The surface this nanobody covers is mostly loop, edged by stretches of helix, and it mixes exposed backbone with charged and hydrophobic side chains. It belongs to a bacterial helix-hairpin-helix domain-containing protein.

Target sequence: MLIVSLSGMGFAADGQVDLNAGTAKELQQLPGVGKGLAKRIVDYRTANGPFKTVEDLIKVKGIGKKTFAKIQDRLTVGSSPQAASSE

Starting nanobody: QVQLQESGGGLVQAGGSLRLSCAVSGSIFGIIAVGWYRQAPGKQREFVASIASSGDTGYRDSVKGRFTISRDNAKNTVYLQMNSLKPEDTAVYYCNAVKGDRWSRHSSEDYWGQGTQVTVSS

Predicted structure:
């Protein structure tokens, strides 16, 4: 296939979550992100397009600077777990 | 580099249809999503629709049910079928590709086409 899905399972390398590919269940693995907030994240990217940077997460209602600071090192956008070998 | 070429814009009466195309070429491996944004004069660019590499689609609420995004993998082309067009849909439509940044997991690279004008007359 000339265009292959790169987003597979939504998990990045150990402990990281892809904001664009992560399911609501996977997003809940983030500290301070419960079921309701995870749904808001998925709804946001569905209605507003993919996240372009991890900082864009602050645009989701209920995620402020303090919550983002706690989780930012566990986030990724656009990185596949397989892409770690090409770094 | 990723290159994007839009086509299919034009003038159409309200209630009509147009199909936009976005041909994607260049270094396309690593593209996460291809989509459409639009910008009317004096307004900020706004999201319209996207299709992820997984096939998942998203739409801004105001176009949901009227617009359909699709792709043809053999041609590396993404389409936006726009039905039931309204004067409010008048804008320059830009194709956008989001590609993973090889140096940072926290950001992506955006690529943009030059845009195609869609004008919906009442």
């Amino acid at each position: 296939m000339l265009i292959v899905s790169l987003s597979g399972m939504g998990f990045a390398a150990d402990g990281q979550v892809d904001l664009n590919a992560g399911t609501a269940k996977e997003l809940q693995q983030l500290p301070g992100v419960g079921k309701g907030l995870a749904k808001r994240i998925v709804d946001y990217r569905t209605a507003n397009g993919p996240f372009k940077t991890v900082e864009d997460l602050i645009k989701v209602k209920g995620i402020g600077k303090k919550t983002f600071a706690k989780i930012q090192d566990r986030l990724t956008v656009g990185s596949s777990p397989q892409a770690a070998s090409s770094e | 580099q990723v290159q994007l070429q839009e086509s299919g814009g034009g003038l159409v009466q309200a209630g009509g249809s147009l199909r936009l195309s976005c041909a994607v070429s260049g270094s396309i491996f690593g593209i996460i999503a291809v989509g459409w944004y639009r910008q009317a004069p004096g307004k900020q660019r706004e999201f319209v629709a996207s299709i992820a590499s997984s096939g998942d689609t998203g739409y801004r609420d105001s176009v949901k049910g009227r617009f359909t995004i699709s792709r043809d993998n053999a041609k590396n082309t993404v389409y936006l079928q726009m039905n039931s067009l309204k004067p409010e849909d008048t804008a320059v439509y830009y194709c956008n590709a989001v590609k993973g940044d090889r140096w940072s997991r926290h950001s992506s690279e955006d690529y943009w086409g030059q845009g195609t004008q869609v004008t919906v007359s009442s």

Every structure and outcome here is a computed prediction, untested by experiment. Residues are numbered sequentially along each chain, without an antibody scheme. All swaps are on the binder, and each design is compared with the working design, the best one so far.

The first design is I32L+N96Q+D110Y. The binder's Ile32, in CDR1, rests on target Gly78; in CDR3, Asn96 grazes target Lys52 and Asp110 forms a salt bridge with it. Predicted affinity decreases relative to the starting nanobody, which remains the working design. No reliable binding pose emerges. Losing the charge pair is a plausible cause, but the swaps cannot be separated here.

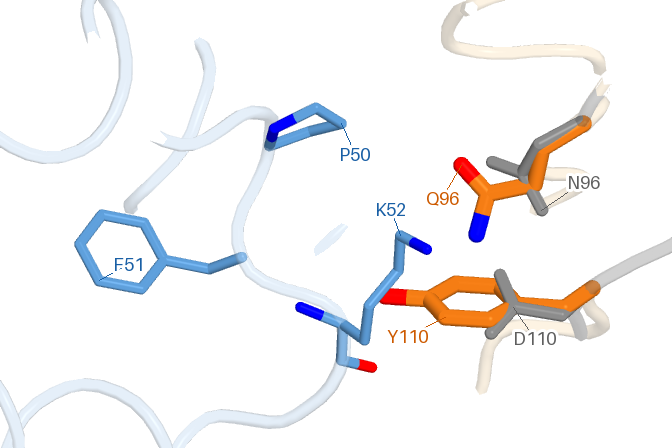
D110Y and N96Q, overlaid on the earlier pose, with old side chains gray, new ones orange and target Pro50, Phe51 and Lys52 blue. Here and below, any dashes link polar atoms that lie close in one sampled model; the discussion ignores those that don't recur across predictions.

H106Y changes a CDR3 histidine that lies against target Val54, pairs backbones with it and hydrogen-bonds to the backbone of target Gln72. This variant's predicted affinity stays about level, and the histidine is retained. Tyrosine keeps the Val54 contacts but loses the Gln72 bond, while binder Tyr37 loses its bond to target Lys52. The Val54 contacts may be enough to hold either ring.

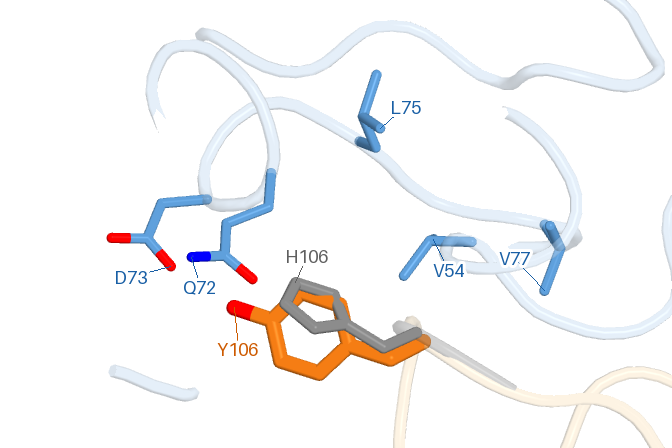
H106Y beside target Val54, Gln72 and Val77.

H106R puts a long, positive side chain in place of that same histidine by target Val54 and Gln72. Judged against the working design, it improves predicted binding and is carried forward. Arginine preserves the histidine's contacts, adding a salt bridge to target Glu55 and a hydrogen bond to the Gln72 side chain. Its reach and charge probably let it use partners that both rings miss.

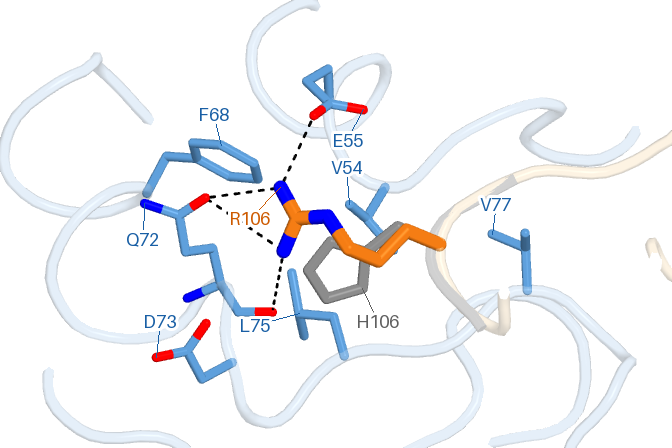
H106R with target Val54, Glu55 and Gln72.

R105Y+R106W+S108Q alters the CDR3 stretch that bonds to the target's backbone: Arg105 at target Thr76 and Val77, Arg106 at target Val54, and Ser108 at target Lys52. In this variant, the binder's modelled hold is much weaker. No dependable pose is found. Tryptophan cannot keep the Glu55 salt bridge, though any of the swaps could contribute.

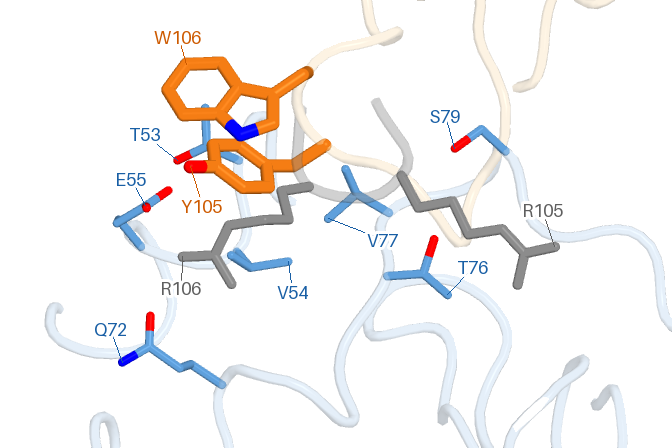
R105Y and R106W, overlaid on the earlier pose, near target Val54, Glu55 and Val77.

S108Y changes only the serine that hydrogen-bonds to the backbone of target Lys52. Predicted engagement of the target wanes sharply. The binder has no settled placement, perhaps because the two backbones run too close here to admit a ring.

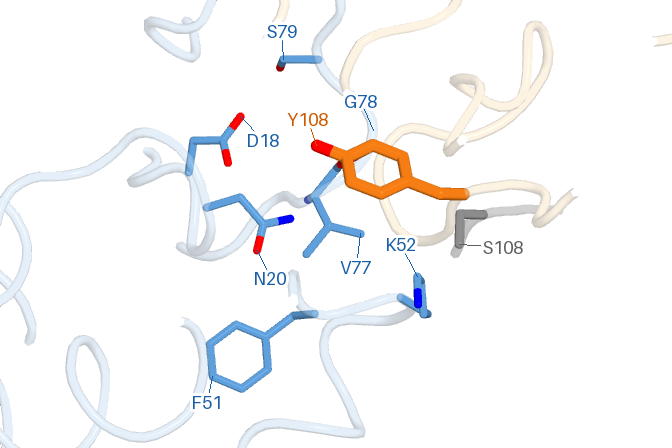
S108Y among target Phe51, Lys52 and Val77.

Next door, S107T adds a methyl group to a serine that brushes target Lys52, Thr53 and Val77. With this swap, the complex is expected to be about as stable as before, so serine stays. Threonine makes the same faint contacts, suggesting that the methyl fits but adds little.

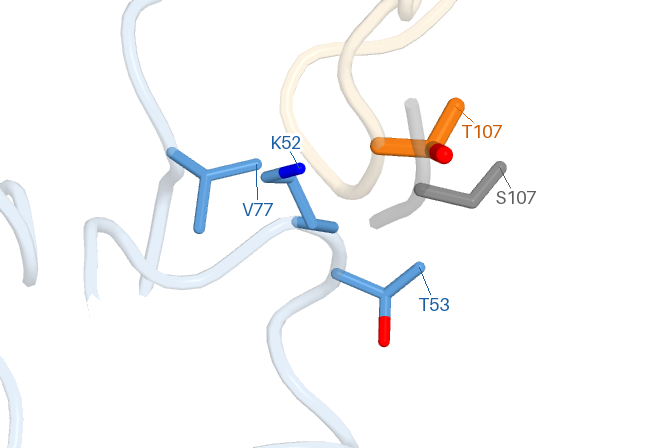
S107T near target Lys52, Thr53 and Val77.

I32N trades the isoleucine resting on target Gly78 for a polar residue of similar size. Computed affinity falls relative to the working design. Asparagine only skims target Gly78, Ser79 and Pro81, although binder Ser107 now settles against target Thr53. The amide seems a poor substitute for hydrophobic packing.

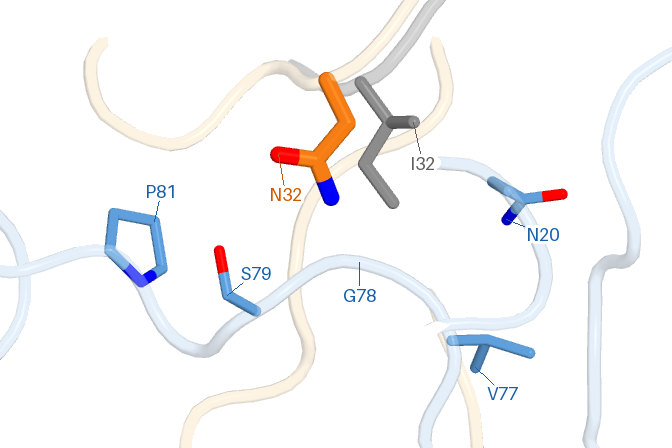
I32N near target Gly78, Ser79 and Pro81.

D110Y, now alone, replaces the aspartate paired with target Lys52. The variant's predicted affinity sinks far below that of the working design. There is no trustworthy pose to inspect, but a neutral ring cannot form the salt bridge, and its bulk may also crowd the lysine.

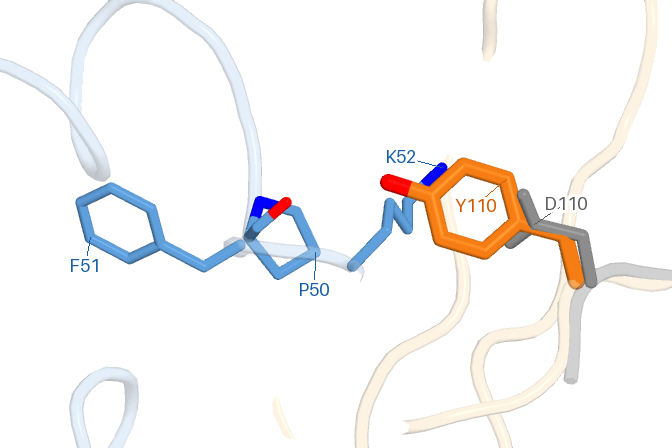
D110Y, overlaid on the earlier pose, beside target Pro50, Phe51 and Lys52.

G58L+G100S+D101S changes lightly engaged positions. Gly58 in CDR2 grazes target Thr46; in CDR3, Gly100 grazes target Gly78 and Ser79, and Asp101 has no lasting contact. Compared with the working design, the combination diminishes predicted binding. Neither serine finds a steady partner, Leu58 brushes target Arg45 and Thr46, and the pose shifts. Binder Phe47 gains packing against target Thr46 and binder Arg106 a salt bridge to target Asp73, but binder Tyr59 loses its backbone bond to Thr46, which may outweigh those gains.

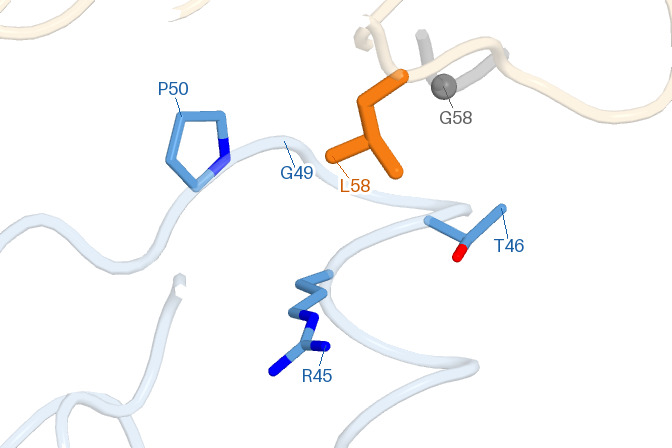
G58L with target Arg45, Thr46, Gly49 and Pro50.

S107A removes the hydroxyl from the serine near target Lys52, Thr53 and Val77. Here the binder's predicted hold is weaker. Alanine brushes the same residues, so the contacts do not explain the loss. Since threonine is tolerated, the hydroxyl may help shape the loop.

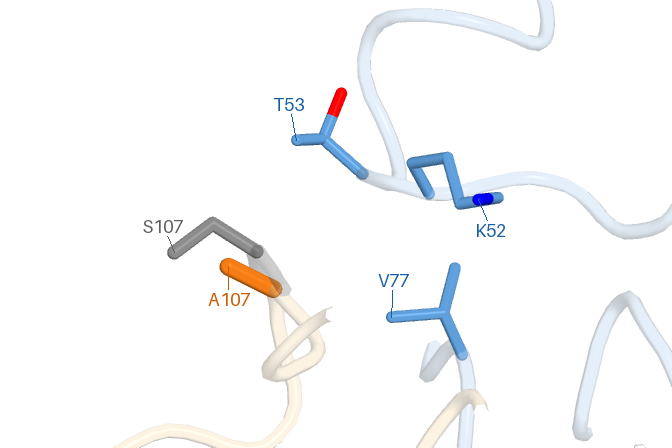
S107A near target Lys52, Thr53 and Val77.

S50L+T57Q+N96Y enlarges Ser50 and Thr57 in CDR2 and Asn96 in CDR3, which lightly touch target Pro50, Thr46 and Lys52, respectively. Modelled engagement drops steeply. No convincing pose remains; crowding is plausible, but this design cannot say where.

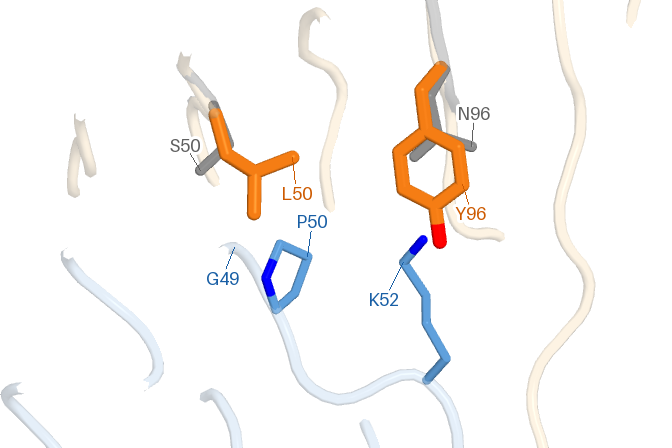
S50L and N96Y, overlaid on the earlier pose, near target Gly49, Pro50 and Lys52.

G58S gives a small side chain to the glycine beside target Thr46. If the binder takes this swap, the complex is predicted to be far less stable. Its pose becomes uncertain. Glycine may allow a backbone shape that helps neighboring Tyr59 bond to the target.

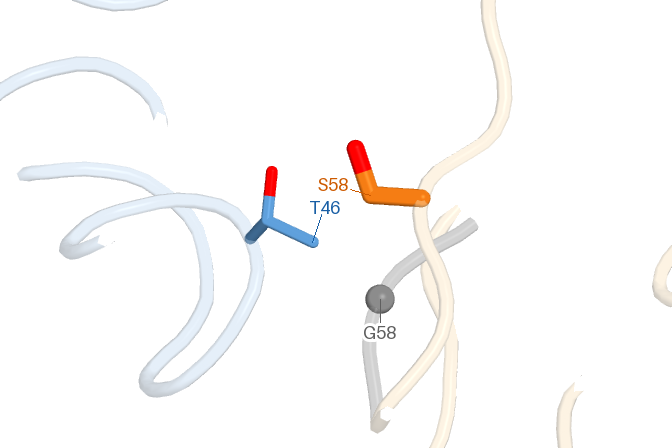
G58S beside target Thr46.

G58L places leucine alone at that same glycine by target Thr46. Predicted affinity decreases relative to the working design. Leucine presses against target Arg45, Gly49 and Pro50, but the binder shifts, losing its Tyr59 bond to Thr46 and its Ile32 contact with target Gly78. Smaller serine fares worse still, so the loss of glycine may matter more than the size of its replacement.

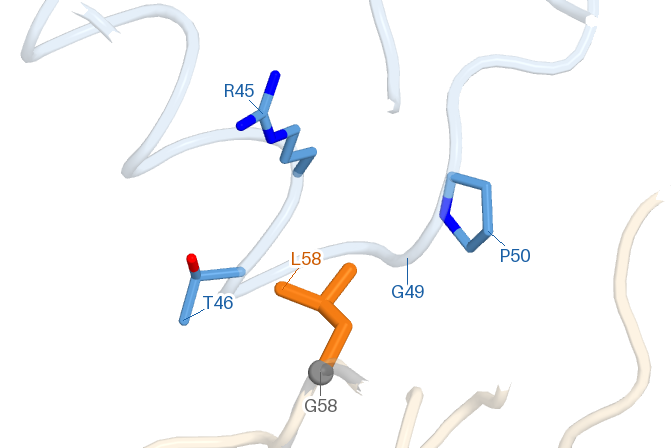
G58L near target Arg45, Gly49 and Pro50, with the old binder overlaid on the new pose.

S54T changes a CDR2 serine that has no steady partner on the target. The variant's computed affinity stays roughly level, and the swap is left behind. Threonine finds no partner either, which probably explains the indifference.

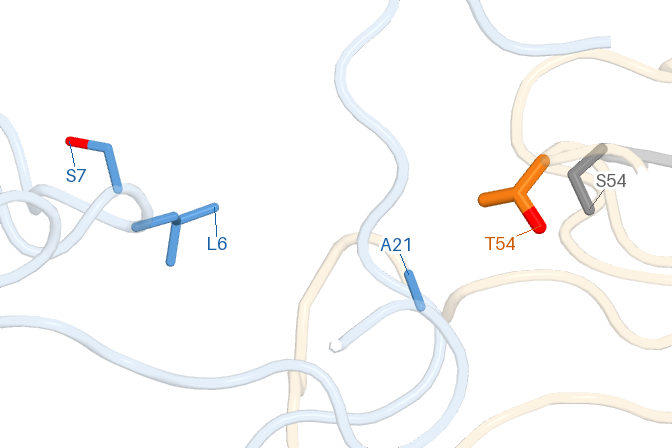
S54T with target Leu6, Ser7 and Ala21.

S50L by itself replaces the serine grazing target Pro50. Judged against the working design, it greatly diminishes predicted binding. The binder can no longer be placed reliably. Leucine might suit proline chemically, but there appears to be too little room here.

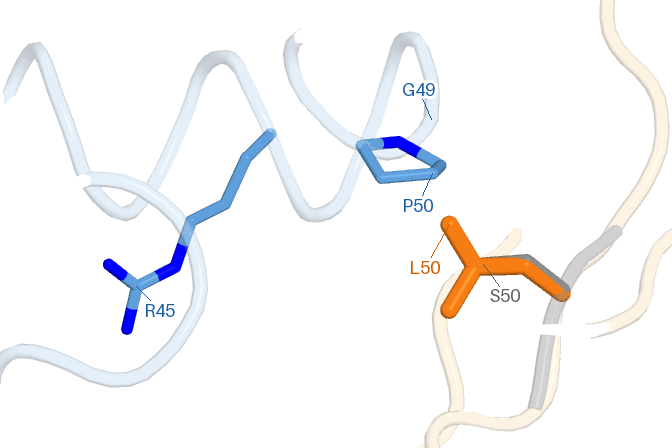
S50L, overlaid on the earlier pose, near target Arg45, Gly49 and Pro50.

I32R substitutes a long, charged side chain for the isoleucine against target Gly78. In this variant, the modelled hold on the target is much weaker. No clear pose results. Together with I32N, this suggests that the spot is ill suited to polar groups, which are costly to strip of water.

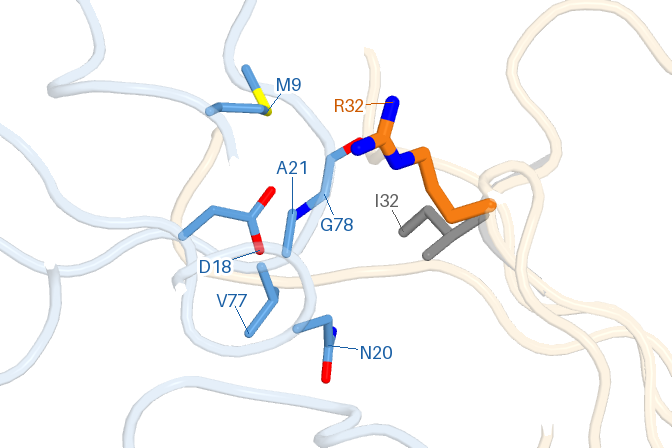
I32R, overlaid on the earlier pose, near target Asn20, Val77 and Gly78.

A52Y puts a large ring on a CDR2 position where alanine makes no consistent target contact. Predicted engagement intensifies, and the swap joins H106R in the working design. Tyrosine lies against target Asn20 and Pro50 and hydrogen-bonds to the backbone of target Arg45. Binder Ile32, Ala33 and Arg71 also gain packing against target Asn20, Pro50 and Ile3, respectively. The ring likely fills a gap, offering proline a flat face while its hydroxyl reaches exposed backbone.

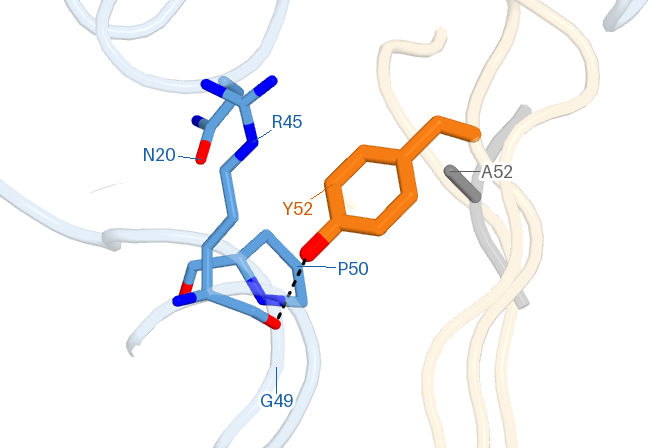
A52Y with target Asn20, Arg45 and Pro50.

G100A+D101N+S108A changes three CDR3 residues: the glycine skimming target Gly78 and Ser79, the unengaged aspartate, and the serine bonded to the backbone of target Lys52. With these swaps, the complex is expected to be more stable, and all three are kept. Ala100 now rests on Gly78, Asn101 has no steady contact, and Ala108 keeps the backbone pairing with Lys52 while giving up serine's side-chain bond. Closer packing or a stiffer loop could help, but no single swap can be credited.

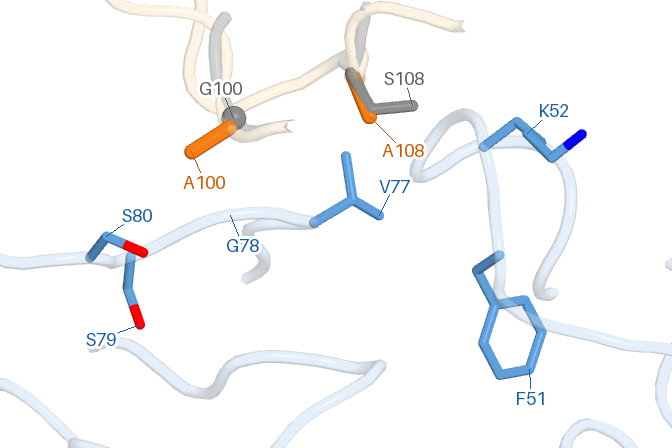
S108A and G100A near target Lys52, Gly78 and Ser79.

V98E puts an acid in place of the CDR3 valine nestled against target Pro50 and Lys52. Predicted affinity falls relative to the working design, so valine stays. Glutamate keeps both contacts and adds a salt bridge to Lys52, and binder Ile32 regains target Gly78, but binder Ile31 and Ala33 lose their packing against target Ile3 and Pro50. With binder Asp110 already paired to the lysine, another acid may not repay the cost of partial burial.

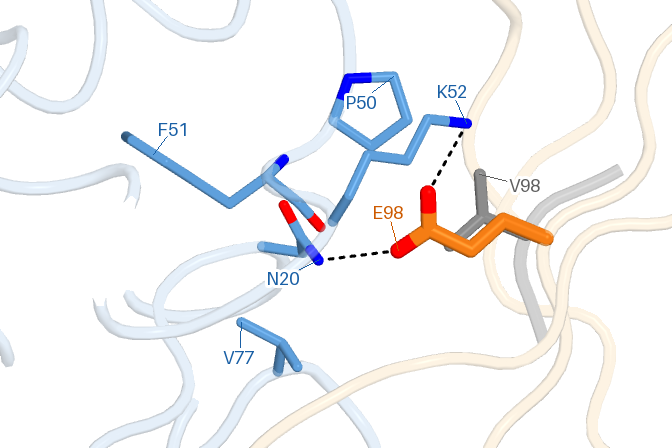
V98E beside target Pro50, Phe51 and Lys52.

The best design overall is A52Y+G100A+D101N+H106R+S108A. It is predicted to bind far better than the starting nanobody, with a confidently modelled interface.

Final nanobody: QVQLQESGGGLVQAGGSLRLSCAVSGSIFGIIAVGWYRQAPGKQREFVASIYSSGDTGYRDSVKGRFTISRDNAKNTVYLQMNSLKPEDTAVYYCNAVKANRWSRRSAEDYWGQGTQVTVSS

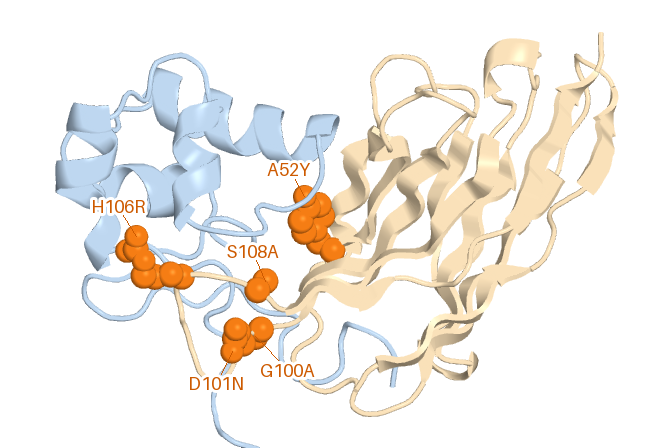
The final complex, with the target pale blue, the binder pale orange and side chains that differ from the start as orange spheres.

The predictions favor a binder whose CDR3 pairs backbone to backbone with the target, through binder positions 105, 106 and 108 and target Val77, Val54 and Lys52. Matched charges support that pairing: arginine at binder 106 for target Glu55, and aspartate at binder 110 for target Lys52. Elsewhere in CDR3, they favor valine at 98, serine or threonine at 107 and a small residue at 108. Alanine at 100 and 108 is supported only as part of a combination.

Outside CDR3, the preferred binder has tyrosine at 52 against target Pro50, isoleucine at 32, serine at 50 and glycine at 58, beside Tyr59's backbone bond to target Thr46. Its Phe47 covers target Ala47 through Gly49, and its framework, CDR1 and CDR2 gather around target Leu2 and Ile3, although no swap tests those contacts directly.

The changes to avoid on the binder are bulk at 50 or 108, polar or charged replacements at 32, an acid at 98, and the loss of Gly58 or Asp110. On this surface, the predictions tend to favor new contacts that leave the existing backbone pairing and packing in place.